# Minibinder designs against barstar

The target is barstar (barnase inhibitor) from Actinomycetes.

Target sequence: MTGLRWEDVEDCFSLDGSLRDAYVQDTGLTDWQTFLDLVRARWPHTYTVDQREQRLPERADDVLNRGDDDARLLDIRPVPEIQANVHFFTVEQIEIDFAPAELLGQRRLDVLLAFFRDIGRALGKPVIFTPENVPERPLFTYDPRHDRVTR

Starting binder: GALRGLPERYLEYLYKLGVKKARASEDPEAVLEAAEEVMREFVDEGGENYELFKNFISLLKEVVEEVEEERRQ

Predicted starting complex, target first:
């Protein structure tokens, strides 16, 4: 995969108090199932419900489509220095957030892009990187059709 | 880089939930007030997470203001 040069995207990681988001849009339960299977196979992770650690359920349906307000968090660590925090707000979107302070420099950027590639290839869907809470304004996108990151 | 602790992560979750609720609510300001009340339970004034709490409330307030502005147009 052709990556990004840190000096070309440095301003996307300003330490302004906000998080950064990654999204896979237009998802369904099959996408979520593939995603969770990938997480179990590839990366260290911790799943919590209301701050209590539990085993990540095998089935996506057991994490999504719940009729409760329980706080379900999935912390993924592509490397020990980077936390990718998955939220389960809706079946129609996979939402992951990052602290920009953990993503500074070329080495950390390369890890982030490899993480996007693994997800995008597994789902066959783009992974977009955005300002916090703004899925409509991608800063850059991994495109699995061309195995490429575009701005 | 530094690893984030559990109270920080839970505050982040509560903040993001607040954003989703404010955008869906007929009364975004009520959502802000409720979110602040819940989030405050996890911080002490002068504690290490107090500045983070204040930051998230400020960001949520900006979202509420945006939603209200959009609805006036």
């Amino acid at each position: 995969m052709t990556g990004l040069r840190w000096e070309d995207v440095e301003d996307c990681f300003s330490l302004d108090g906000s998080l950064r988001d990654a999204y896979v849009q237009d998802t369904g339960l099959t996408d979520w199932q593939t995603f969770l299977d990938l997480v179990r196979a590839r990366w260290p992770h911790t799943y919590t419900v209301d701050q209590r650690e539990q085993r990540l359920p095998e089935r996506a349906d057991d994490v999504l489509n719940r009729g409760d307000d329980d706080a379900r968090l999935l912390d993924i660590r592509p490397v020990p220095e980077i936390q990718a925090n998955v939220h389960f707000f809706t079946v129609e979107q996979i939402e992951i957030d990052f602290a920009p302070a953990e993503l500074l420099g070329q080495r950390r950027l390369d890890v982030l892009l490899a993480f996007f590639r693994d997800i995008g290839r597994a789902l066959g869907k783009p992974v977009i990187f955005t300002p916090e809470n703004v899925p409509e304004r991608p800063l850059f996108t991994y495109d699995p059709r061309h195995d490429r990151v575009t701005r | 880089g530094a690893l984030r602790g559990l109270p920080e992560r839970y505050l982040e979750y509560l903040y993001k939930l607040g954003v989703k609720k404010a955008r869906a609510s007929e009364d975004p300001e009520a959502v802000l007030e409720a979110a602040e009340e819940v989030m405050r339970e996890f911080v002490d004034e002068g504690g290490e997470n107090y500045e983070l709490f204040k930051n998230f409330i400020s960001l949520l307030k900006e979202v509420v203001e945006e939603v209200e502005e959009e609805r006036r147009q």

All structures and binding outcomes here are computed predictions, not measurements.

## Arg4Pro and Tyr10Trp

Following Arg4Pro and Tyr10Trp, predicted binding is reduced, so the starting binder remains the parent sequence. Arg4, in the binder's opening loop, lies against target Ala99 and hydrogen-bonds through its backbone to target Gln83. Proline, which has no backbone NH, keeps neither contact. Trp10 meets target Gln51 and Ala71 as tyrosine does, making proline the likelier cause.

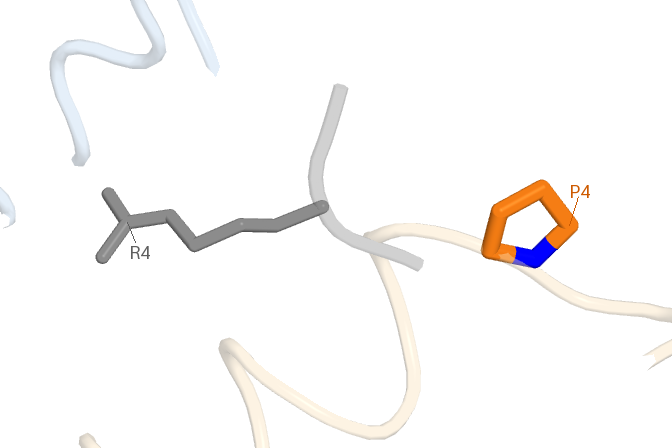
Arg4Pro, with the old binder overlaid on the new pose and no target residue near enough to draw; close-ups show old side chains gray, new ones orange and target residues blue. Here and below, any dashes link polar atoms that lie close in one sampled model; the text goes by what most predictions agree on, which may be fewer bonds.

## Gly1Glu and Tyr15Thr

Gly1Glu and Tyr15Thr together seem unfavorable to modelled binding and are dropped. Position 1 contributes little contact either way. Tyr15 rests on target Glu132 and hydrogen-bonds to it and Asn133, which threonine is probably too short to do. Binder Asn55 and Leu59 also lose touch with target Gly17 and Ser18.

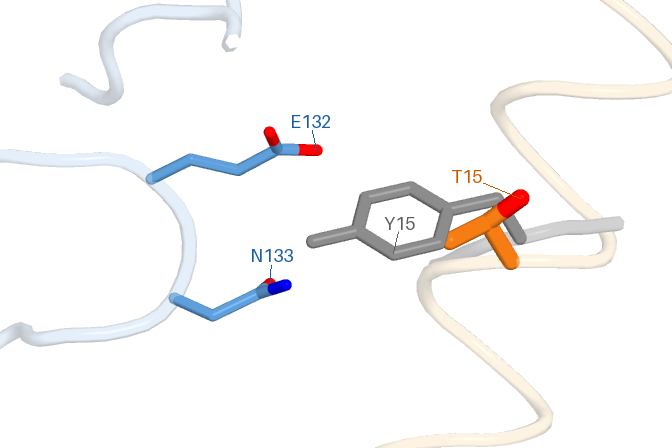
Tyr15Thr beside target Glu132 and Asn133.

## Arg9Val and Glu12Gln

With Arg9Val and Glu12Gln built in, the binder is predicted to be a tighter partner, and both enter the parent sequence. Val9 gives up arginine's salt bridge to target Asp75 and hydrogen bond to Asn85, but sits against Leu73 and Asn85. Gln12 stays on target Leu19 while removing a negative charge beside target Asp97, which now pairs with binder Lys16. Relief of repulsion is a plausible explanation, though neither replacement is tested alone.

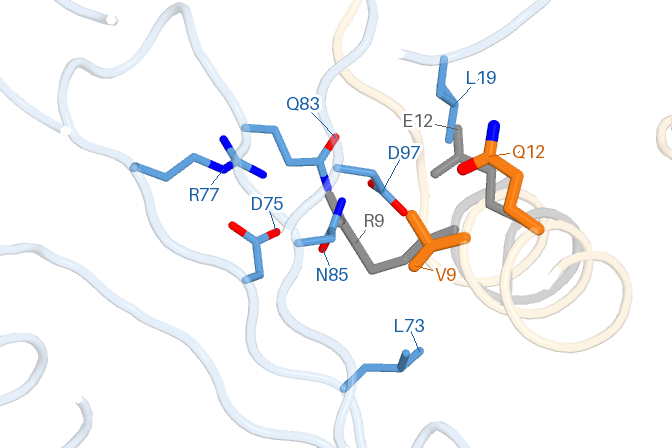
Arg9Val and Glu12Gln among target Leu19, Leu73, Asp75, Asn85 and Asp97.

## Leu3Glu and Tyr10Asp

Relative to the parent sequence, Leu3Glu and Tyr10Asp are expected to be highly detrimental to binding and are not kept. The design has no reliable placement, so its contacts are unknown. Glu3 may be repelled by target Glu102, which Leu3 touches, while Asp10 lacks the ring that covers target Gln51 and Ala71.

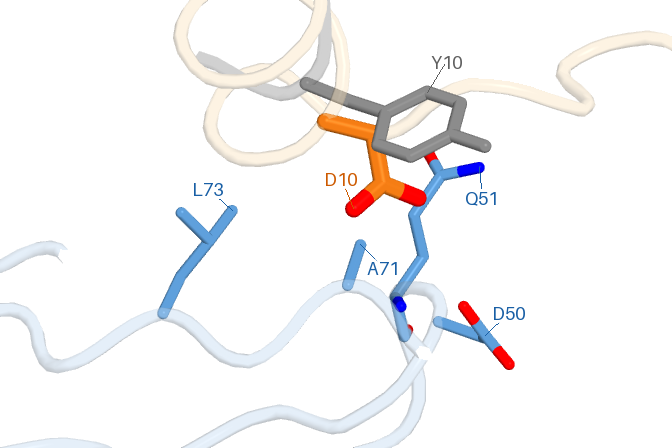
Tyr10Asp overlaid on the earlier pose, near target Asp50, Gln51 and Ala71.

## Leu3Ser and Tyr13Arg

Should Leu3Ser and Tyr13Arg be adopted, the target is predicted to be held far more weakly, so the parent sequence stands. There, Leu3 meets target Glu102, and Tyr13 lies across target Ala71, Leu73, His87 and Phe89. The new complex is too uncertain to show which replacement matters.

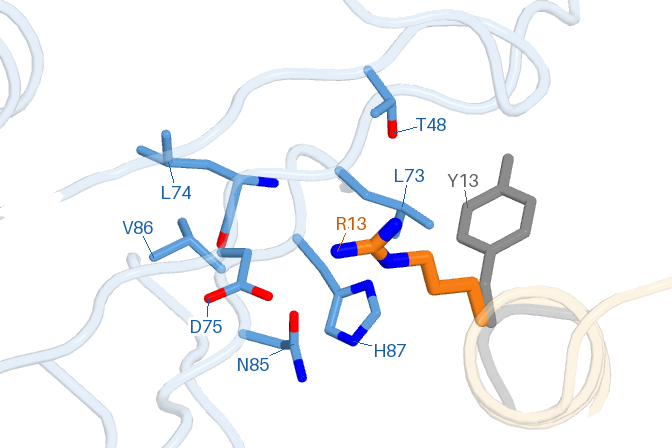
Tyr13Arg overlaid on the earlier pose, near target Leu73, Asn85 and His87.

## Ala2Tyr and Tyr10Gln

Following Ala2Tyr and Tyr10Gln, computed binding falls sharply, and the pair is discarded. No dependable binding mode emerges. Ala2 only grazes target Glu102, whereas Tyr10 rests on target Gln51 and Ala71, so losing that ring may be the greater cost.

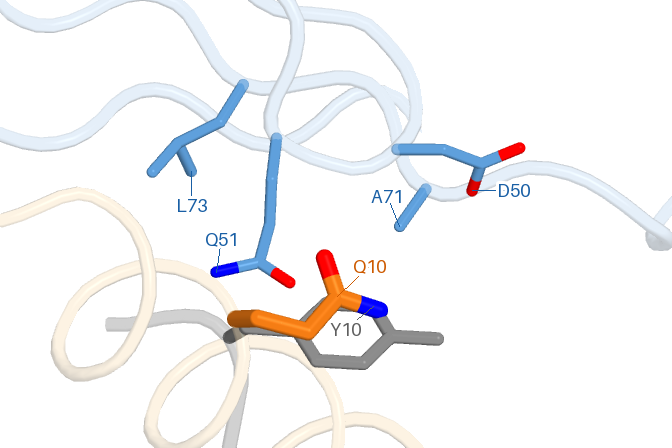
Tyr10Gln with target Asp50, Gln51, Ala71 and Leu73.

## Gln12Trp and Lys16Tyr

Placed in the parent sequence, Gln12Trp and Lys16Tyr seem very unfavorable to predicted binding and are left out. Lys16 forms salt bridges with target Asp21, Glu95, Asp97 and Glu132, which neutral tyrosine cannot replace. Tryptophan may also crowd target Leu19, where Gln12 sits. Both are inferences, since the design's position on the target is unresolved.

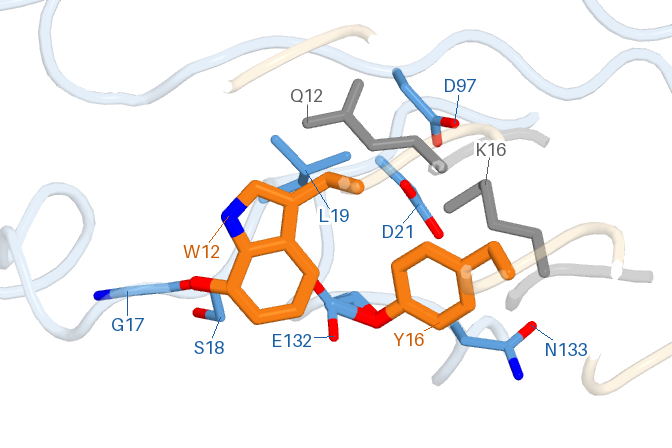
Lys16Tyr and Gln12Trp near target Leu19, Asp21, Asp97 and Glu132.

## Gln12Val, Tyr13Ser and Lys16Tyr

If Gln12Val, Tyr13Ser and Lys16Tyr are introduced, the expected result is a much looser partner, and none is retained. Again the binder cannot be placed with confidence. It loses both the charge facing the target's acidic cluster and the Tyr13 ring over target Leu73, His87 and Phe89, while also changing the side chain on target Leu19.

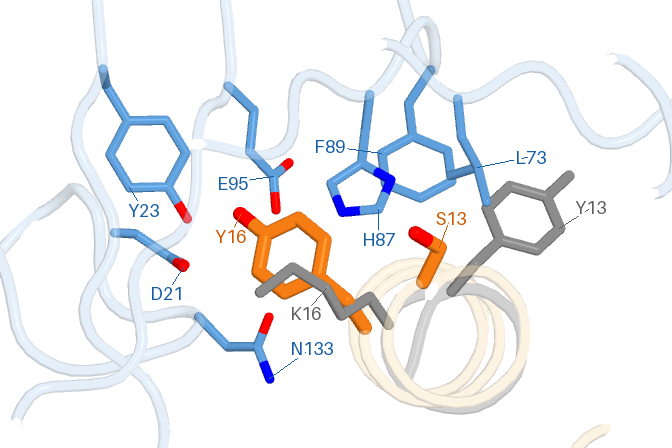
Lys16Tyr and Tyr13Ser overlaid on the earlier pose, near target Asp21, His87, Phe89 and Glu95.

## Ala2Tyr, Leu3Thr and Leu6Asn

Ala2Tyr, Leu3Thr and Leu6Asn are predicted to be detrimental to binding and are set aside. The binder shifts: positions 2 and 3 leave target Glu102 for Glu53, which Tyr2 brushes and Thr3 hydrogen-bonds. Asn6 loses leucine's hold on target Thr48 and Gln51, and binder Arg4 releases target Leu19, Gln83 and Asp97. New hydrogen bonds from binder Gln12 and Tyr15 apparently do not compensate.

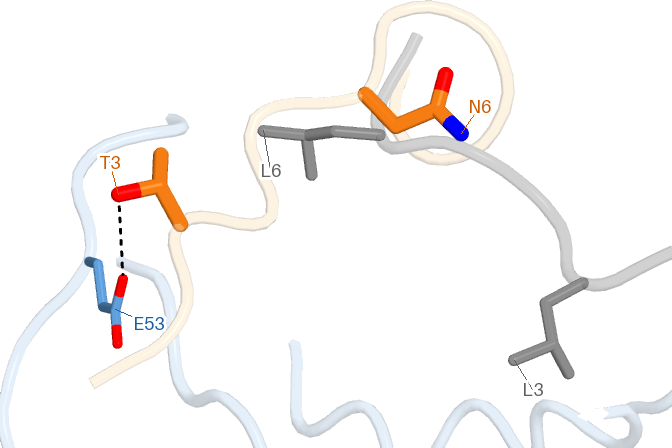
Leu3Thr and Leu6Asn with target Glu53, the old binder overlaid on the new pose.

## Leu3Phe and Arg4Phe

Should Leu3Phe and Arg4Phe be adopted, the modelled grip on the target is far weaker, so neither goes forward. The binder shifts again, with Phe3 against target Gln51 instead of Glu102. Phe4 keeps none of arginine's contacts with target Leu19, Gln83 and Asp97, suggesting that a ring is a poor substitute for its charge and hydrogen bonds.

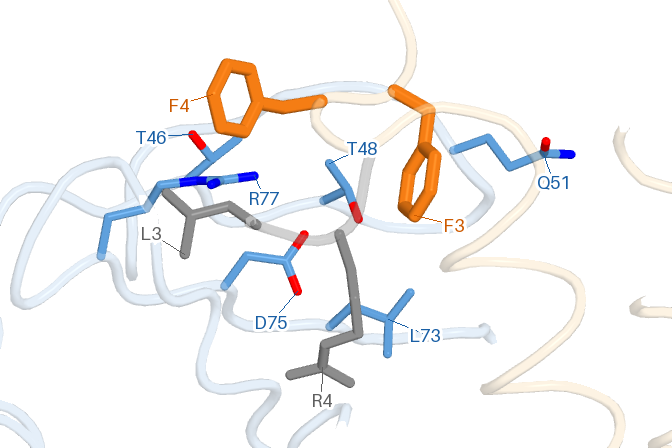
Arg4Phe and Leu3Phe near target Thr48, Gln51 and Leu73, the old binder overlaid on the new pose.

## Ala2Met, Phe42Gln and Leu59Met

Following Ala2Met, Phe42Gln and Leu59Met, predicted binding is enhanced, and all three join the parent sequence. In the second helix, Gln42 turns a packing contact with target Gln51 into a hydrogen bond, a natural match between amides. Met2 and Met59 only skim target Glu102 and Glu132, respectively. Binder Leu3 gains target Arg77 and Glu81, while Val9 leaves target Leu73. No single replacement can take the credit.

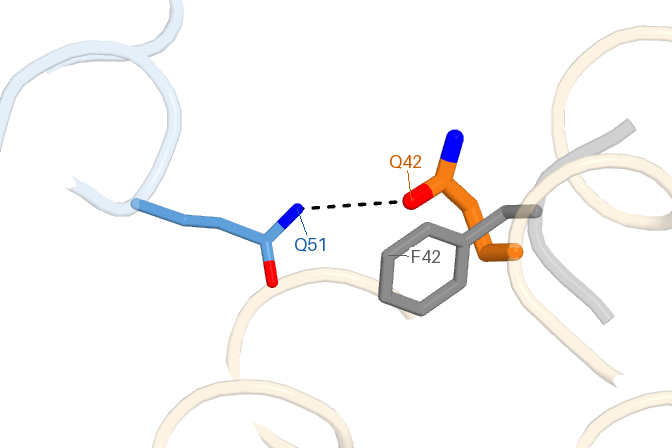
Phe42Gln beside target Gln51.

## Phe56Leu

Phe56Leu seems favorable to computed binding and is carried forward. Neither residue at this third-helix position makes lasting contact with the target. Elsewhere, binder Arg4 and Asn55 gain hydrogen bonds to target Gln83 and the Gly17 backbone, while Lys16 loses one to target Asn133. The effect is presumably indirect, perhaps through how the helices pack.

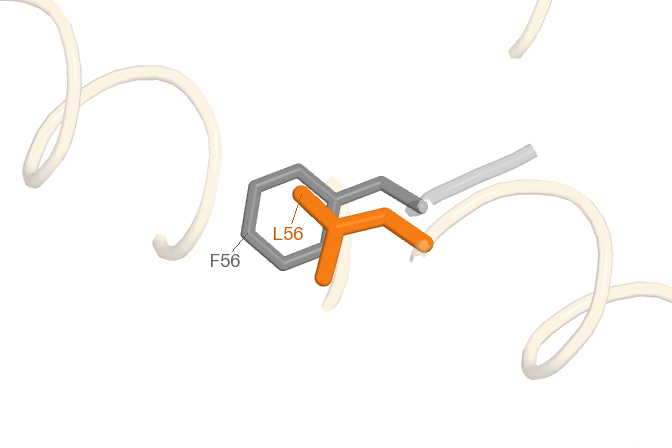
Phe56Leu, with no target residue near enough to draw.

## Pro7Ser and Tyr13Arg

If Pro7Ser and Tyr13Arg are engineered in, the binder is predicted to be an essentially unchanged partner, and the parent sequence stays. Position 7 brushes target Gln51 either way. Arg13 covers target Ala71, Leu73, His87 and Phe89 as tyrosine does, probably using its long chain and flat guanidinium group. This points toward Leu3Ser in the earlier pairing, although the parent sequence has since changed.

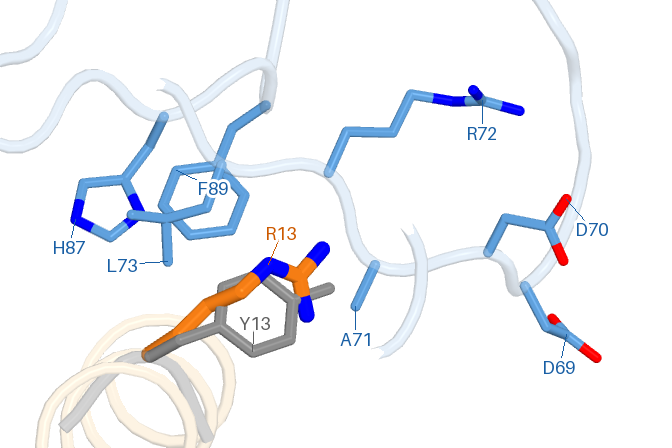
Tyr13Arg with target Ala71, Leu73, His87 and Phe89.

## Tyr15Ile

Tyr15Ile is expected to be detrimental to binding and is not adopted. Isoleucine scarcely reaches target Glu132, where tyrosine rests, and binder Asn55 loses its hydrogen bond to target Gly17. As with threonine, a shorter, branched side chain appears unable to stand in for the ring.

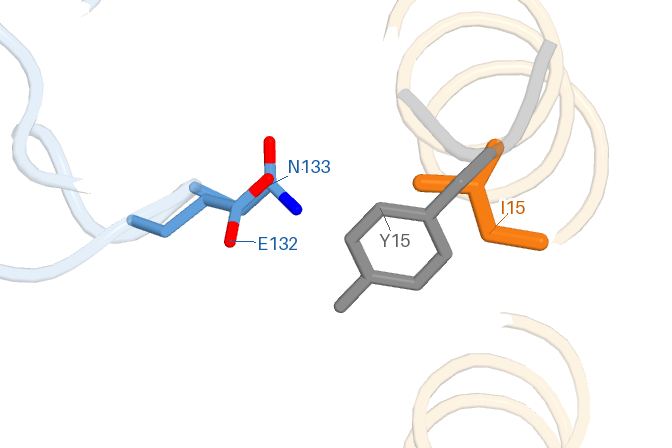
Tyr15Ile beside target Glu132 and Asn133.

## Gln12Val and Tyr13Glu

Should Gln12Val and Tyr13Glu be adopted, the predicted hold is much weaker, so both are rejected. Val12 nearly loses target Leu19. Glu13 still meets target Ala71, Leu73 and Phe89 and hydrogen-bonds to His87, but its charge probably suits this acidic target poorly. Farther along the binder helix, Tyr15 and Lys16 disengage from target Glu132, and Val19 from target Asn133.

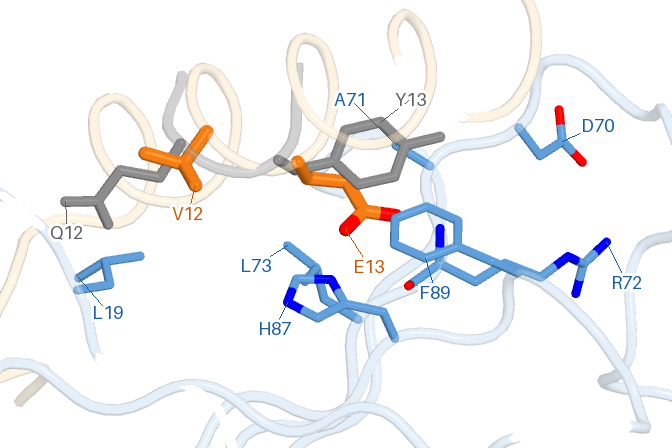
Tyr13Glu and Gln12Val near target Leu19, Asp70, Leu73, His87 and Phe89.

## Tyr10His, Tyr13Leu and Lys16Asn

Following Tyr10His, Tyr13Leu and Lys16Asn, modelled binding is greatly reduced, and the parent sequence is kept. There is no trustworthy complex to inspect. Smaller residues replace both tyrosines around target Ala71, and asparagine cannot form lysine's salt bridges, so several losses may combine.

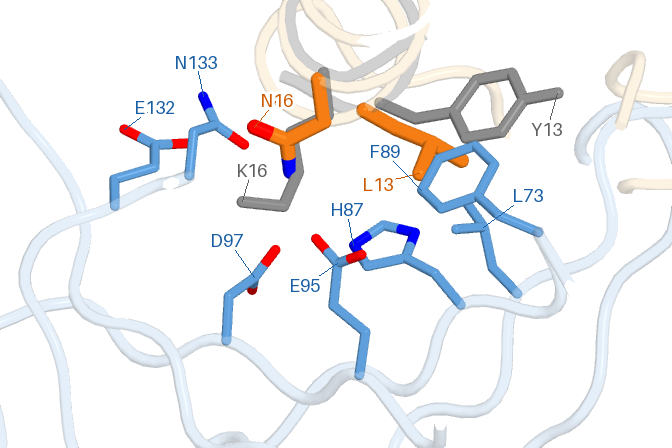
Lys16Asn and Tyr13Leu overlaid on the earlier pose, near target His87, Phe89, Glu95 and Asp97.

## Tyr15Phe

Tyr15Phe seems inconsequential for predicted binding, so tyrosine remains. Phenylalanine preserves the contact with target Glu132, though binder Arg4 loses a hydrogen bond to target Gln83. The ring appears to matter more than the hydroxyl.

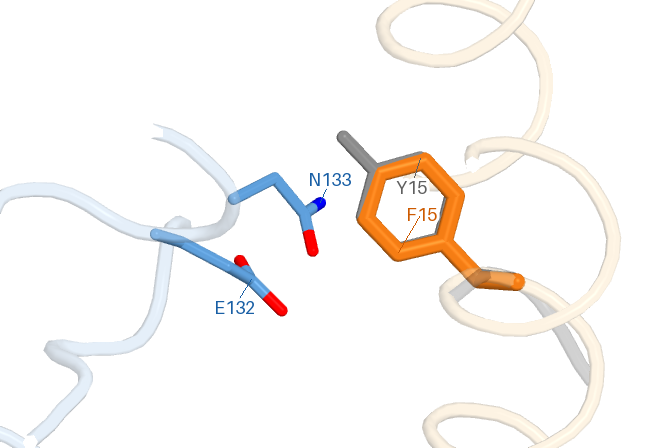
Tyr15Phe beside target Glu132 and Asn133.

## The resulting binder and what the target favors

The best design carries Ala2Met, Arg9Val, Glu12Gln, Phe42Gln, Phe56Leu and Leu59Met. It is predicted to bind far better than the start, with a confidently modelled interface.

Final sequence: GMLRGLPEVYLQYLYKLGVKKARASEDPEAVLEAAEEVMREQVDEGGENYELFKNLISMLKEVVEEVEEERRQ

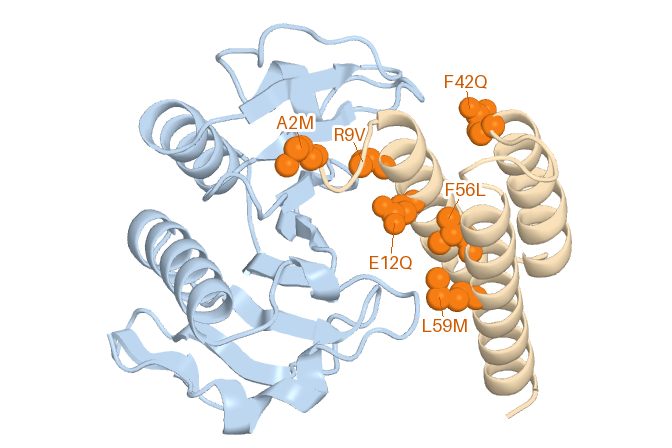
The final complex, with the target pale blue, the binder pale orange and side chains that differ from the start as orange spheres.

The predictions favor an interface carried by the binder's first helix. Lys16 supplies positive charge to target Asp21, Glu95, Asp97 and Glu132, supported by binder Lys20. Position 13 suits a large side chain, tyrosine or arginine, over target Leu73, His87 and Phe89. Position 15 prefers an aromatic ring against target Glu132, position 10 tyrosine on target Gln51 and Ala71, and position 12 neutral glutamine on target Leu19. The favored designs also keep Leu3, Arg4 and Leu6 near the binder's N-terminus, and the best has Val9, Gln42 and Leu56.

The predictions argue against acidic residues at binder positions 3, 10, 12 and 13, shorter branched residues at 15, and loss of positive charge at 4 or 16. Only positions 15 and 56 are varied alone, so the other preferences are inferred from combined replacements.